The target is Peptidase M41 domain-containing protein.

Target sequence: MRKELTAYHEAGHAVMALLMGRSVQKVSIIPSQNRLGAVTIQKGRSKQVQDKLEAEMLILLAGMAAEGRISGQYNLQGAAQDLRMTEKLAMSRAGNARQATKLIHKMLDKTQHLLSSKGTWAAVKAIAKELLEHESISGRAAKHHLELAQSKS

Starting minibinder sequence: KKKKKKDDDDLDDEEEELFREAFSIFIRLFLLVDGFLGRIKKIKDDDDASDDDLDKAVNFFVKQLERQLEEAAQLFQRFHAFRNKNRR

In silico complex, binder last:
């Protein structure tokens, strides 16, 4: 059970990163071995700075959210690092604790909505199953699962 | 004519960290309560749910709440120590 929940946590991160258009190089049940995104920067400036901040929060929240859909509750200890970064990003955008809290709630609602899509959730389940069997998969394999699941939905 | 500010910068950094940690505890408490209420609603709406499902949800919530309250108590002690270092 604990390994299964971790697999869903990492699959949630991977699928959300793919949905946000991020490069995913490796997905692993061992969090330190994940390679979930590279920032695409044009010389001189990034044209998606605002998109990246919200997309980053969605990706960070997706692990806890996916795990929570299986367990029925949020694993706050397992998401501690994700939440710390989410809090930092939300504070940087909102400028005070009250507005940052509202932003995090809004981003969590959006994360849950995106994960609830039939094709998206099927991809999360498929990737989690692969992680349980193989500990890690390539980013191409994860992307294939998402594309396959979306074409059948 | 500004005086030396290095000691003030150190105090601002520690104070900011304490407030950041308080914010973090608040966010975790919010998520814990929100998640619990959603879980309870789901159990109530599920005709196949059992008393065991409710017991598990309550036990998890109480255990996690106790954890957050312990962290809050530790933060309070650090806040108290911070104030004592800055008293004359």
């Amino acid at each position: 059970m604990r390994k299964e929940l971790t697999a869903y946590h990492e699959a949630g991160h991977a699928v959300m990163a793919l949905l946000m258009g991020r490069s995913v190089q490796k997905v692993s049940i061992i969090p330190s071995q994940n390679r979930l995104g590279a920032v695409t920067i044009q010389k001189g400036r990034s044209k998606q700075v605002q998109d990246k901040l919200e997309a980053e929060m969605l990706i960070l929240l997706a692990g806890m959210a996916a795990e929570g859909r299986i367990s029925g509750q949020y694993n706050l200890q397992g998401a501690a690092q994700d939440l710390r970064m989410t809090e930092k990003l939300a504070m940087s955008r909102a400028g005070n604790a009250r507005q940052a809290t509202k932003l995090i709630h809004k981003m969590l609602d959006k994360t849950q909505h995106l994960l609830s899509s039939k094709g998206t959730w099927a991809a999360v389940k498929a990737i989690a199953k692969e992680l349980l069997e193989h500990e890690s998969i390539s980013g191409r394999a994860a992307k294939h699962h998402l594309e396959l699941a979306q074409s059948k939905s | 004519k500004k005086k030396k500010k290095k000691d003030d910068d150190d105090l601002d950094d520690e104070e900011e960290e304490l407030f950041r940690e308080a914010f973090s505890i608040f966010i975790r408490l919010f998520l814990l309560v929100d998640g619990f209420l959603g879980r309870i609603k789901k159990i109530k709406d599920d005709d196949d749910a059992s008393d065991d499902d409710l017991d598990k949800a309550v036990n998890f919530f109480v255990k996690q709440l106790e954890r957050q309250l312990e962290e809050a108590a530790q933060l309070f002690q650090r806040f108290h120590a911070f104030r004592n270092k800055n008293r004359r």

All structures and binding effects described here are predicted by computation, not measured in a laboratory.

## Trial 1

What do L31M, A57N and F61L do to the starting design, our first template? Leu31, in the binder's first helix, rests against the target's Met64, Leu76 and Leu83; the other two, in its second helix, make no lasting contact.

Result: The variant is a far poorer predicted binder, with no reliable placement on the target. Any of the changes could be responsible.

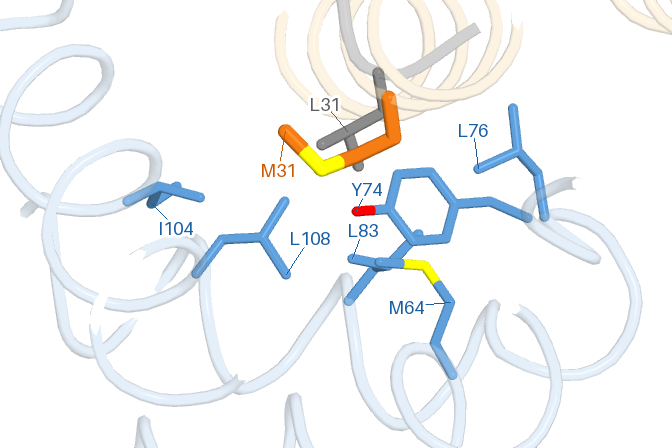
L31M overlaid on the template's pose near Met64, Leu76 and Leu83, with the old side chain gray, the new one orange and target residues blue. Each close-up shows one of several predicted models, with close polar atoms joined by dashes; the discussion ignores those that don't recur across predictions.

## Trial 2

How do S24Y and L32W fare? Binder Ser24 hydrogen-bonds to the target's Glu87, while Leu32 grazes its Leu76.

Result: Predicted binding is far poorer, and the placement is uncertain. The bulky rings may crowd the interface.

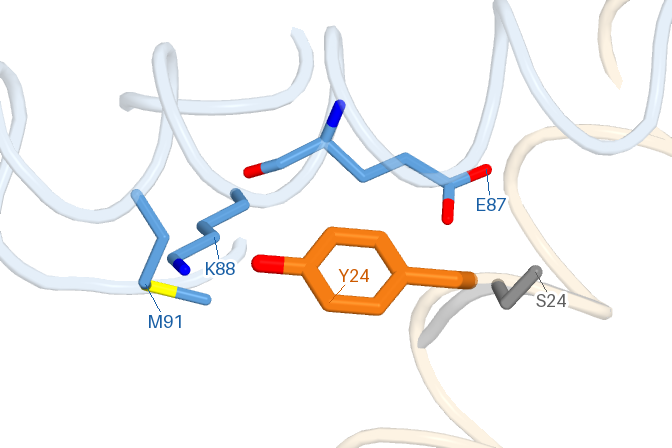
S24Y overlaid on the template's pose near target Glu87 and Met91.

## Trial 3

What follows from F30Q, Q64S and Q68I? Binder Phe30 lies against target His105, Gln64 brushes target Gln77, and Gln68 has no steady partner.

Result: Predicted binding is about the same, so the template stays. Gln30 touches and hydrogen-bonds to His105, suggesting a polar group can replace the ring.

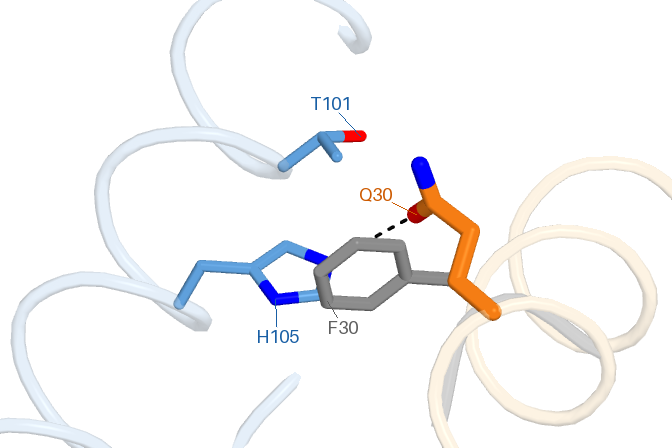
F30Q beside target Thr101 and His105.

## Trial 4

What if F23Y and F30Y each add a hydroxyl? Binder Phe23 nestles among the target's Glu87, Met91, Ala97 and Ala100; Phe30 meets its His105.

Result: This is a far poorer predicted binder. Tyr30 still meets His105, but Tyr23 contacts only Ala97 and Arg98, and binder Leu31 loses target Met64 and Leu83. The largely nonpolar site around position 23 may not accommodate a hydroxyl.

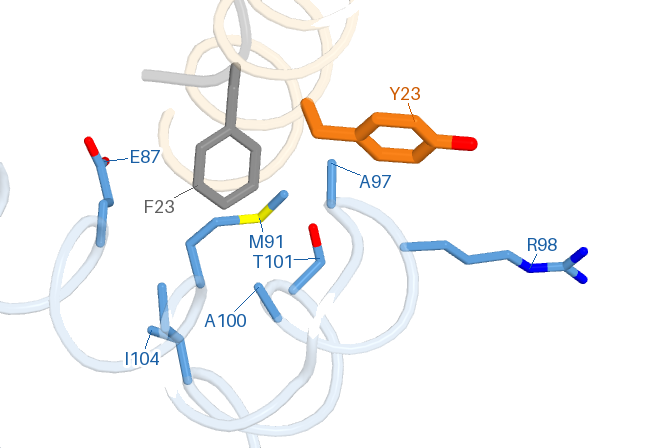
F23Y near target Glu87, Met91, Ala97 and Arg98.

## Trial 5

What comes of F26M and I27V? Binder Phe26 touches target Thr101, and Ile27 touches the target's Glu87, Thr101 and Ile104.

Result: A better predicted binder emerges and becomes the template. Met26 only skims Ala97 and Thr101, while Val27 keeps Glu87 and Ile104. Smaller side chains may fit more comfortably, though the contacts show no obvious gain.

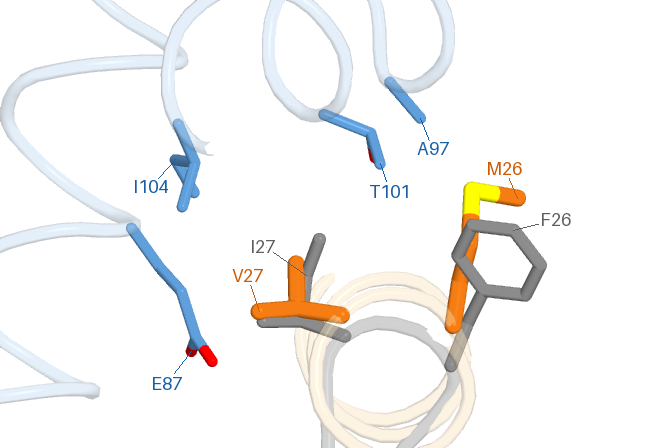
I27V and F26M near target Glu87, Ala97, Thr101 and Ile104.

## Trial 6

How do S24L, G35D and K42F play out? Binder Ser24 hydrogen-bonds to target Glu87; Gly35 and Lys42 lightly touch the target's Tyr74 and Arg69, respectively.

Result: The predicted binder is far poorer and has no dependable placement. Leucine cannot supply serine's hydrogen bond, but the other changes may also contribute.

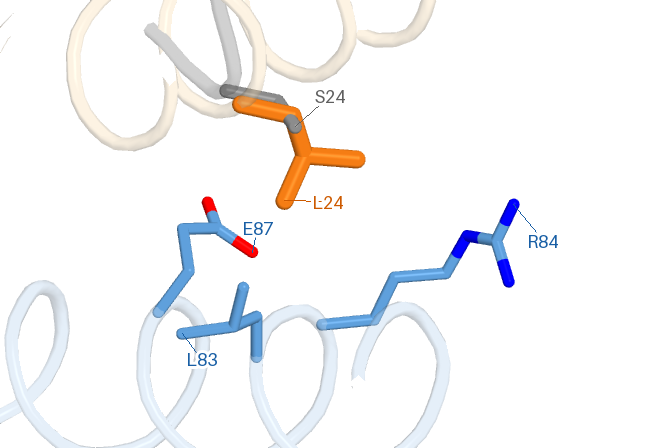
S24L near target Leu83, Arg84 and Glu87.

## Trial 7

What about S24K, M26H and D34L? Binder Ser24 bonds to target Glu87, Met26 skims target Ala97 and Thr101, and Asp34 grazes target Tyr74 and Leu108.

Result: Predicted binding is far poorer, without a trustworthy complex. Lysine could in principle pair with Glu87, so position 24 may need smallness, although no trial changes it alone.

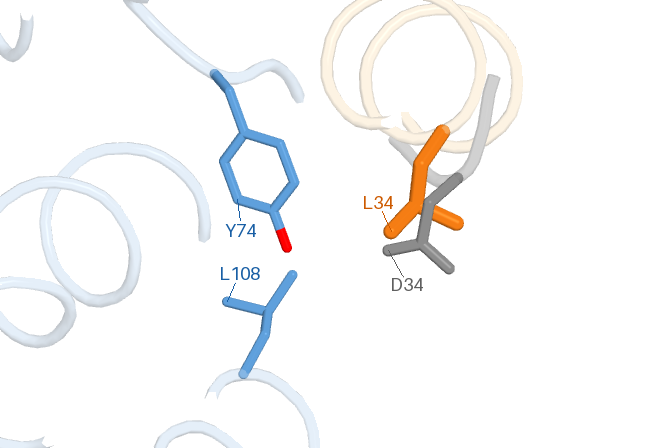
D34L near target Tyr74 and Leu108.

## Trial 8

What happens with F23L and V58T? Binder Phe23 sits among the target's Glu87, Met91, Ala97 and Ala100, while Val58 makes no steady contact.

Result: The pair gives a poorer predicted binder. Leu23 keeps those neighbours, but hydrogen bonds from binder Ser24 to target Glu87 and binder Gln64 to target Gln77 disappear. Leucine may seat the helix differently.

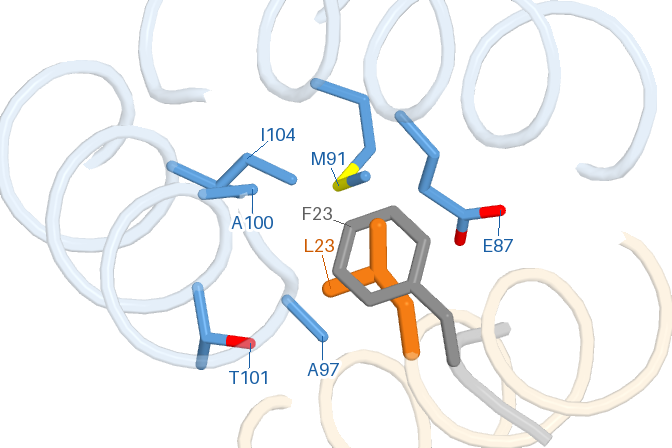
F23L among target Glu87, Met91, Ala97 and Ala100.

## Trial 9

And if F23L comes with R28H? Binder Phe23 occupies the site by target Met91, and Arg28 leans on target Leu76.

Result: This too is a poorer predicted binder. His28 keeps Leu76, but Leu23 loses Met91, and the same hydrogen bonds vanish. The repetition points toward the shared F23L.

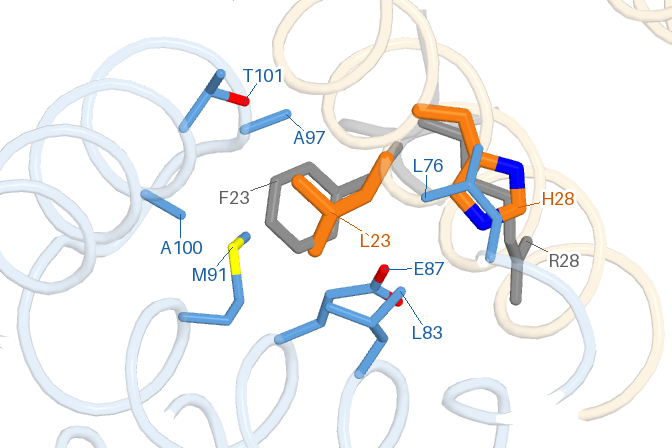
F23L and R28H near target Leu76, Glu87 and Met91.

## Trial 10

Where do L31V and R39I lead? Binder Leu31 contacts the target's Met64, Leu76 and Leu83; Arg39 touches its loop residue Gly72 and hydrogen-bonds to Gln73.

Result: Predicted binding is poorer. Val31 trades Leu83 for Tyr74, and Ile39 touches the loop without hydrogen-bonding. Binder Arg28 also ends up near the like-charged target Arg84. Shorter reach and lost polarity may both matter.

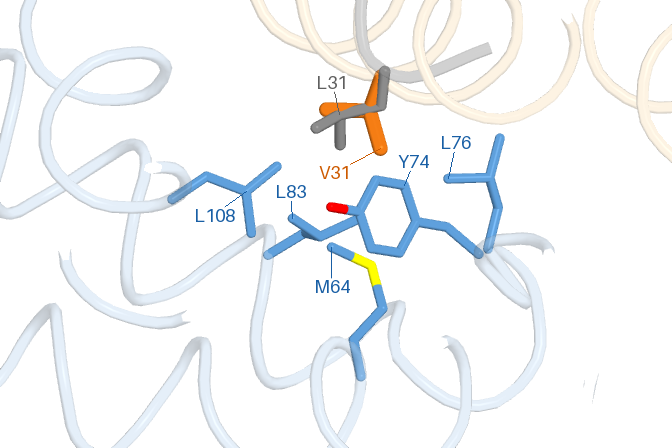
L31V near target Met64, Tyr74, Leu76 and Leu83.

## Trial 11

What do F23L, F30S and K42R do together? Binder Phe23 sits by target Met91, Phe30 meets target His105, and Lys42 brushes target Arg69.

Result: Predicted binding is essentially unchanged, and the template stays. Leu23 loses Glu87 and Ala100, but Ser30 hydrogen-bonds to His105 and Arg42 to the backbone of target Gly72. These bonds may offset the leucine's cost.

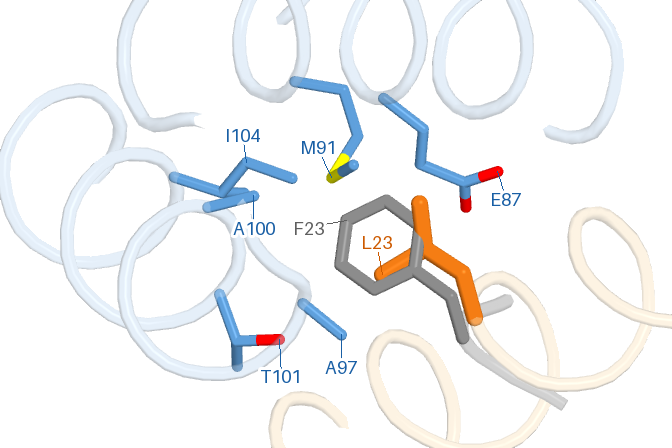
F23L near target Met91, Ala97 and Ala100.

## Trial 12

How do R28H, D34R and R39K fare? Binder Arg28 touches target Leu76, Asp34 grazes target Tyr74 and Leu108, and Arg39 contacts target Gly72 and Gln73.

Result: The variant is a better predicted binder and is carried forward. Arg34 lies along Tyr74 and Leu108, hydrogen-bonds to the target's His105 and Gln112, and forms a salt bridge with its Asp109. His28 hydrogen-bonds to target Glu87, and Lys39 to the backbone of target Ser71. Arginine's length and positive charge plausibly suit this acidic partner better than aspartate, though the changes share the credit.

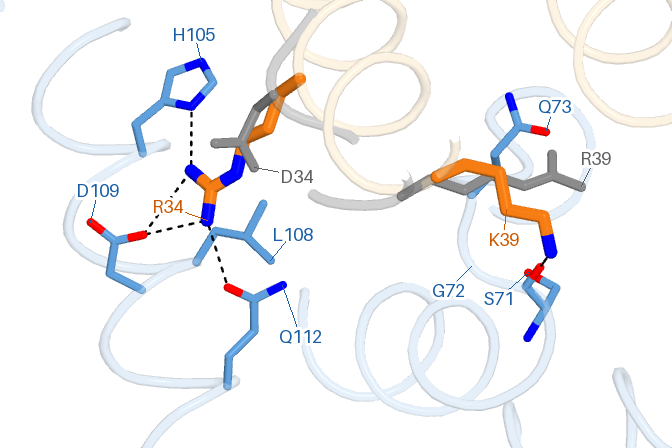
D34R and R39K near target Ser71, His105, Asp109 and Gln112.

## Trial 13

What follows from F30S and L32A? In this template, binder Phe30 only grazes target His105, and Leu32 brushes target Leu76.

Result: Together they make a better predicted binder, the new template. Ser30 sits against His105 and hydrogen-bonds to it, while Ala32 keeps a faint touch on Leu76. A small polar partner may suit the histidine, but neither change is tested alone.

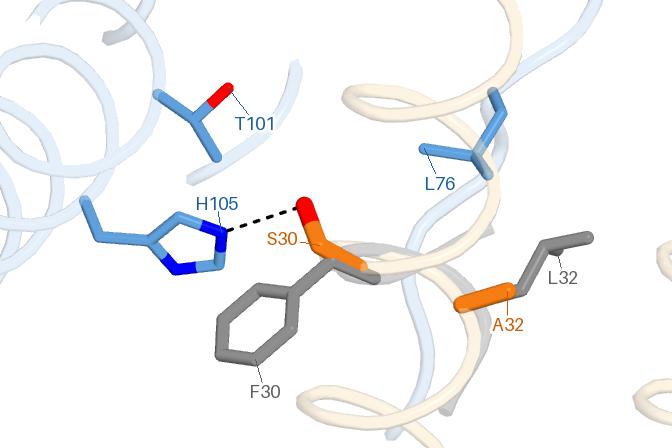
F30S and L32A near target Leu76 and His105.

## Trial 14

What is the effect of I43L and K56A? Neither binder residue holds a steady target contact.

Result: Predicted binding stays about level, so the template is retained. Neither replacement engages the target, which probably explains why, although binder Phe19 newly meets target Met91.

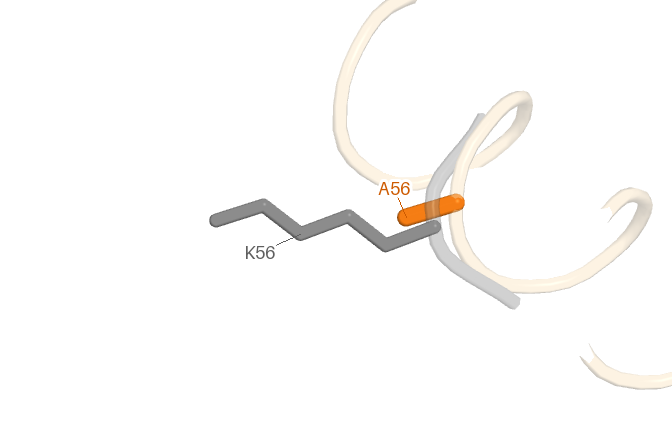
K56A, with no target residue near enough to draw.

## Trial 15

What comes of F23L, R34H and F60L? Binder Phe23 sits by target Met91, Arg34 bonds to target His105, Asp109 and Gln112, and Phe60 rests on target Gln73 and Tyr74.

Result: The predicted binder is poorer. His34 hydrogen-bonds to Tyr74 but loses arginine's bonds, probably because it is shorter and mostly uncharged. Leu60 loses Tyr74, and binder Ser24 and His28 both release target Glu87.

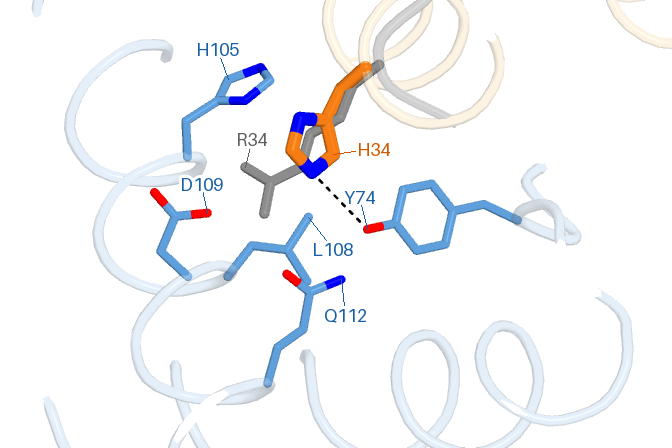
R34H near target Tyr74, His105, Asp109 and Gln112.

## Trial 16

What happens with V27E and G35F? Binder Val27 contacts target Glu87 and Ile104, while Gly35 skims the target loop from Gly72 to Tyr74.

Result: This is a far poorer predicted binder, and it shifts position. Glu27 has no steady partner, and Phe35 only brushes target Leu76. Glu87 may repel the new acid, and the ring may not fit where glycine did.

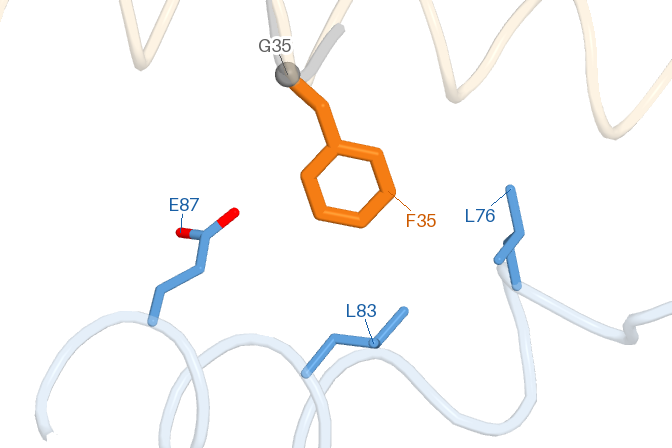
G35F near target Leu76, Leu83 and Glu87, with the old binder overlaid on the new pose.

## What the target wants

The best design comes from trial 13 and is a far better predicted binder than the start. It carries F26M, I27V, R28H, F30S, L32A, D34R and R39K.

Final sequence: KKKKKKDDDDLDDEEEELFREAFSIMVHLSLAVRGFLGKIKKIKDDDDASDDDLDKAVNFFVKQLERQLEEAAQLFQRFHAFRNKNRR

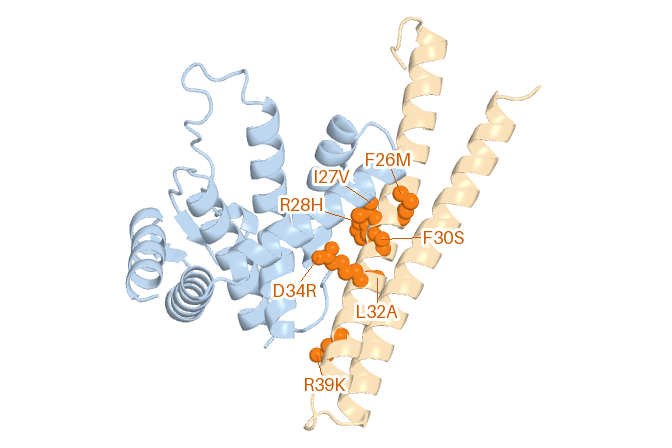
The final complex, with the target pale blue, the binder pale orange and changed side chains as orange spheres.

The predictions favor a first helix with nonpolar anchors: Phe23 by the target's Met91 and Ala100, a compact Val27 by its Ile104, and Leu31 by its Leu76 and Leu83. Around these, they favor binder Ser24 and His28 hydrogen-bonding to target Glu87, a small polar residue at 30 for target His105, and a long, positive Arg34 reaching target Asp109 and Gln112. Binder Lys39 and Phe60 hold the target's Ser71 to Tyr74 stretch.

The predictions tend to disfavor enlarging binder Ser24 or Gly35, replacing Phe23 or Leu31, shortening Arg34, and putting an acid at 27. Because every trial combines changes, these single-position preferences remain inferences.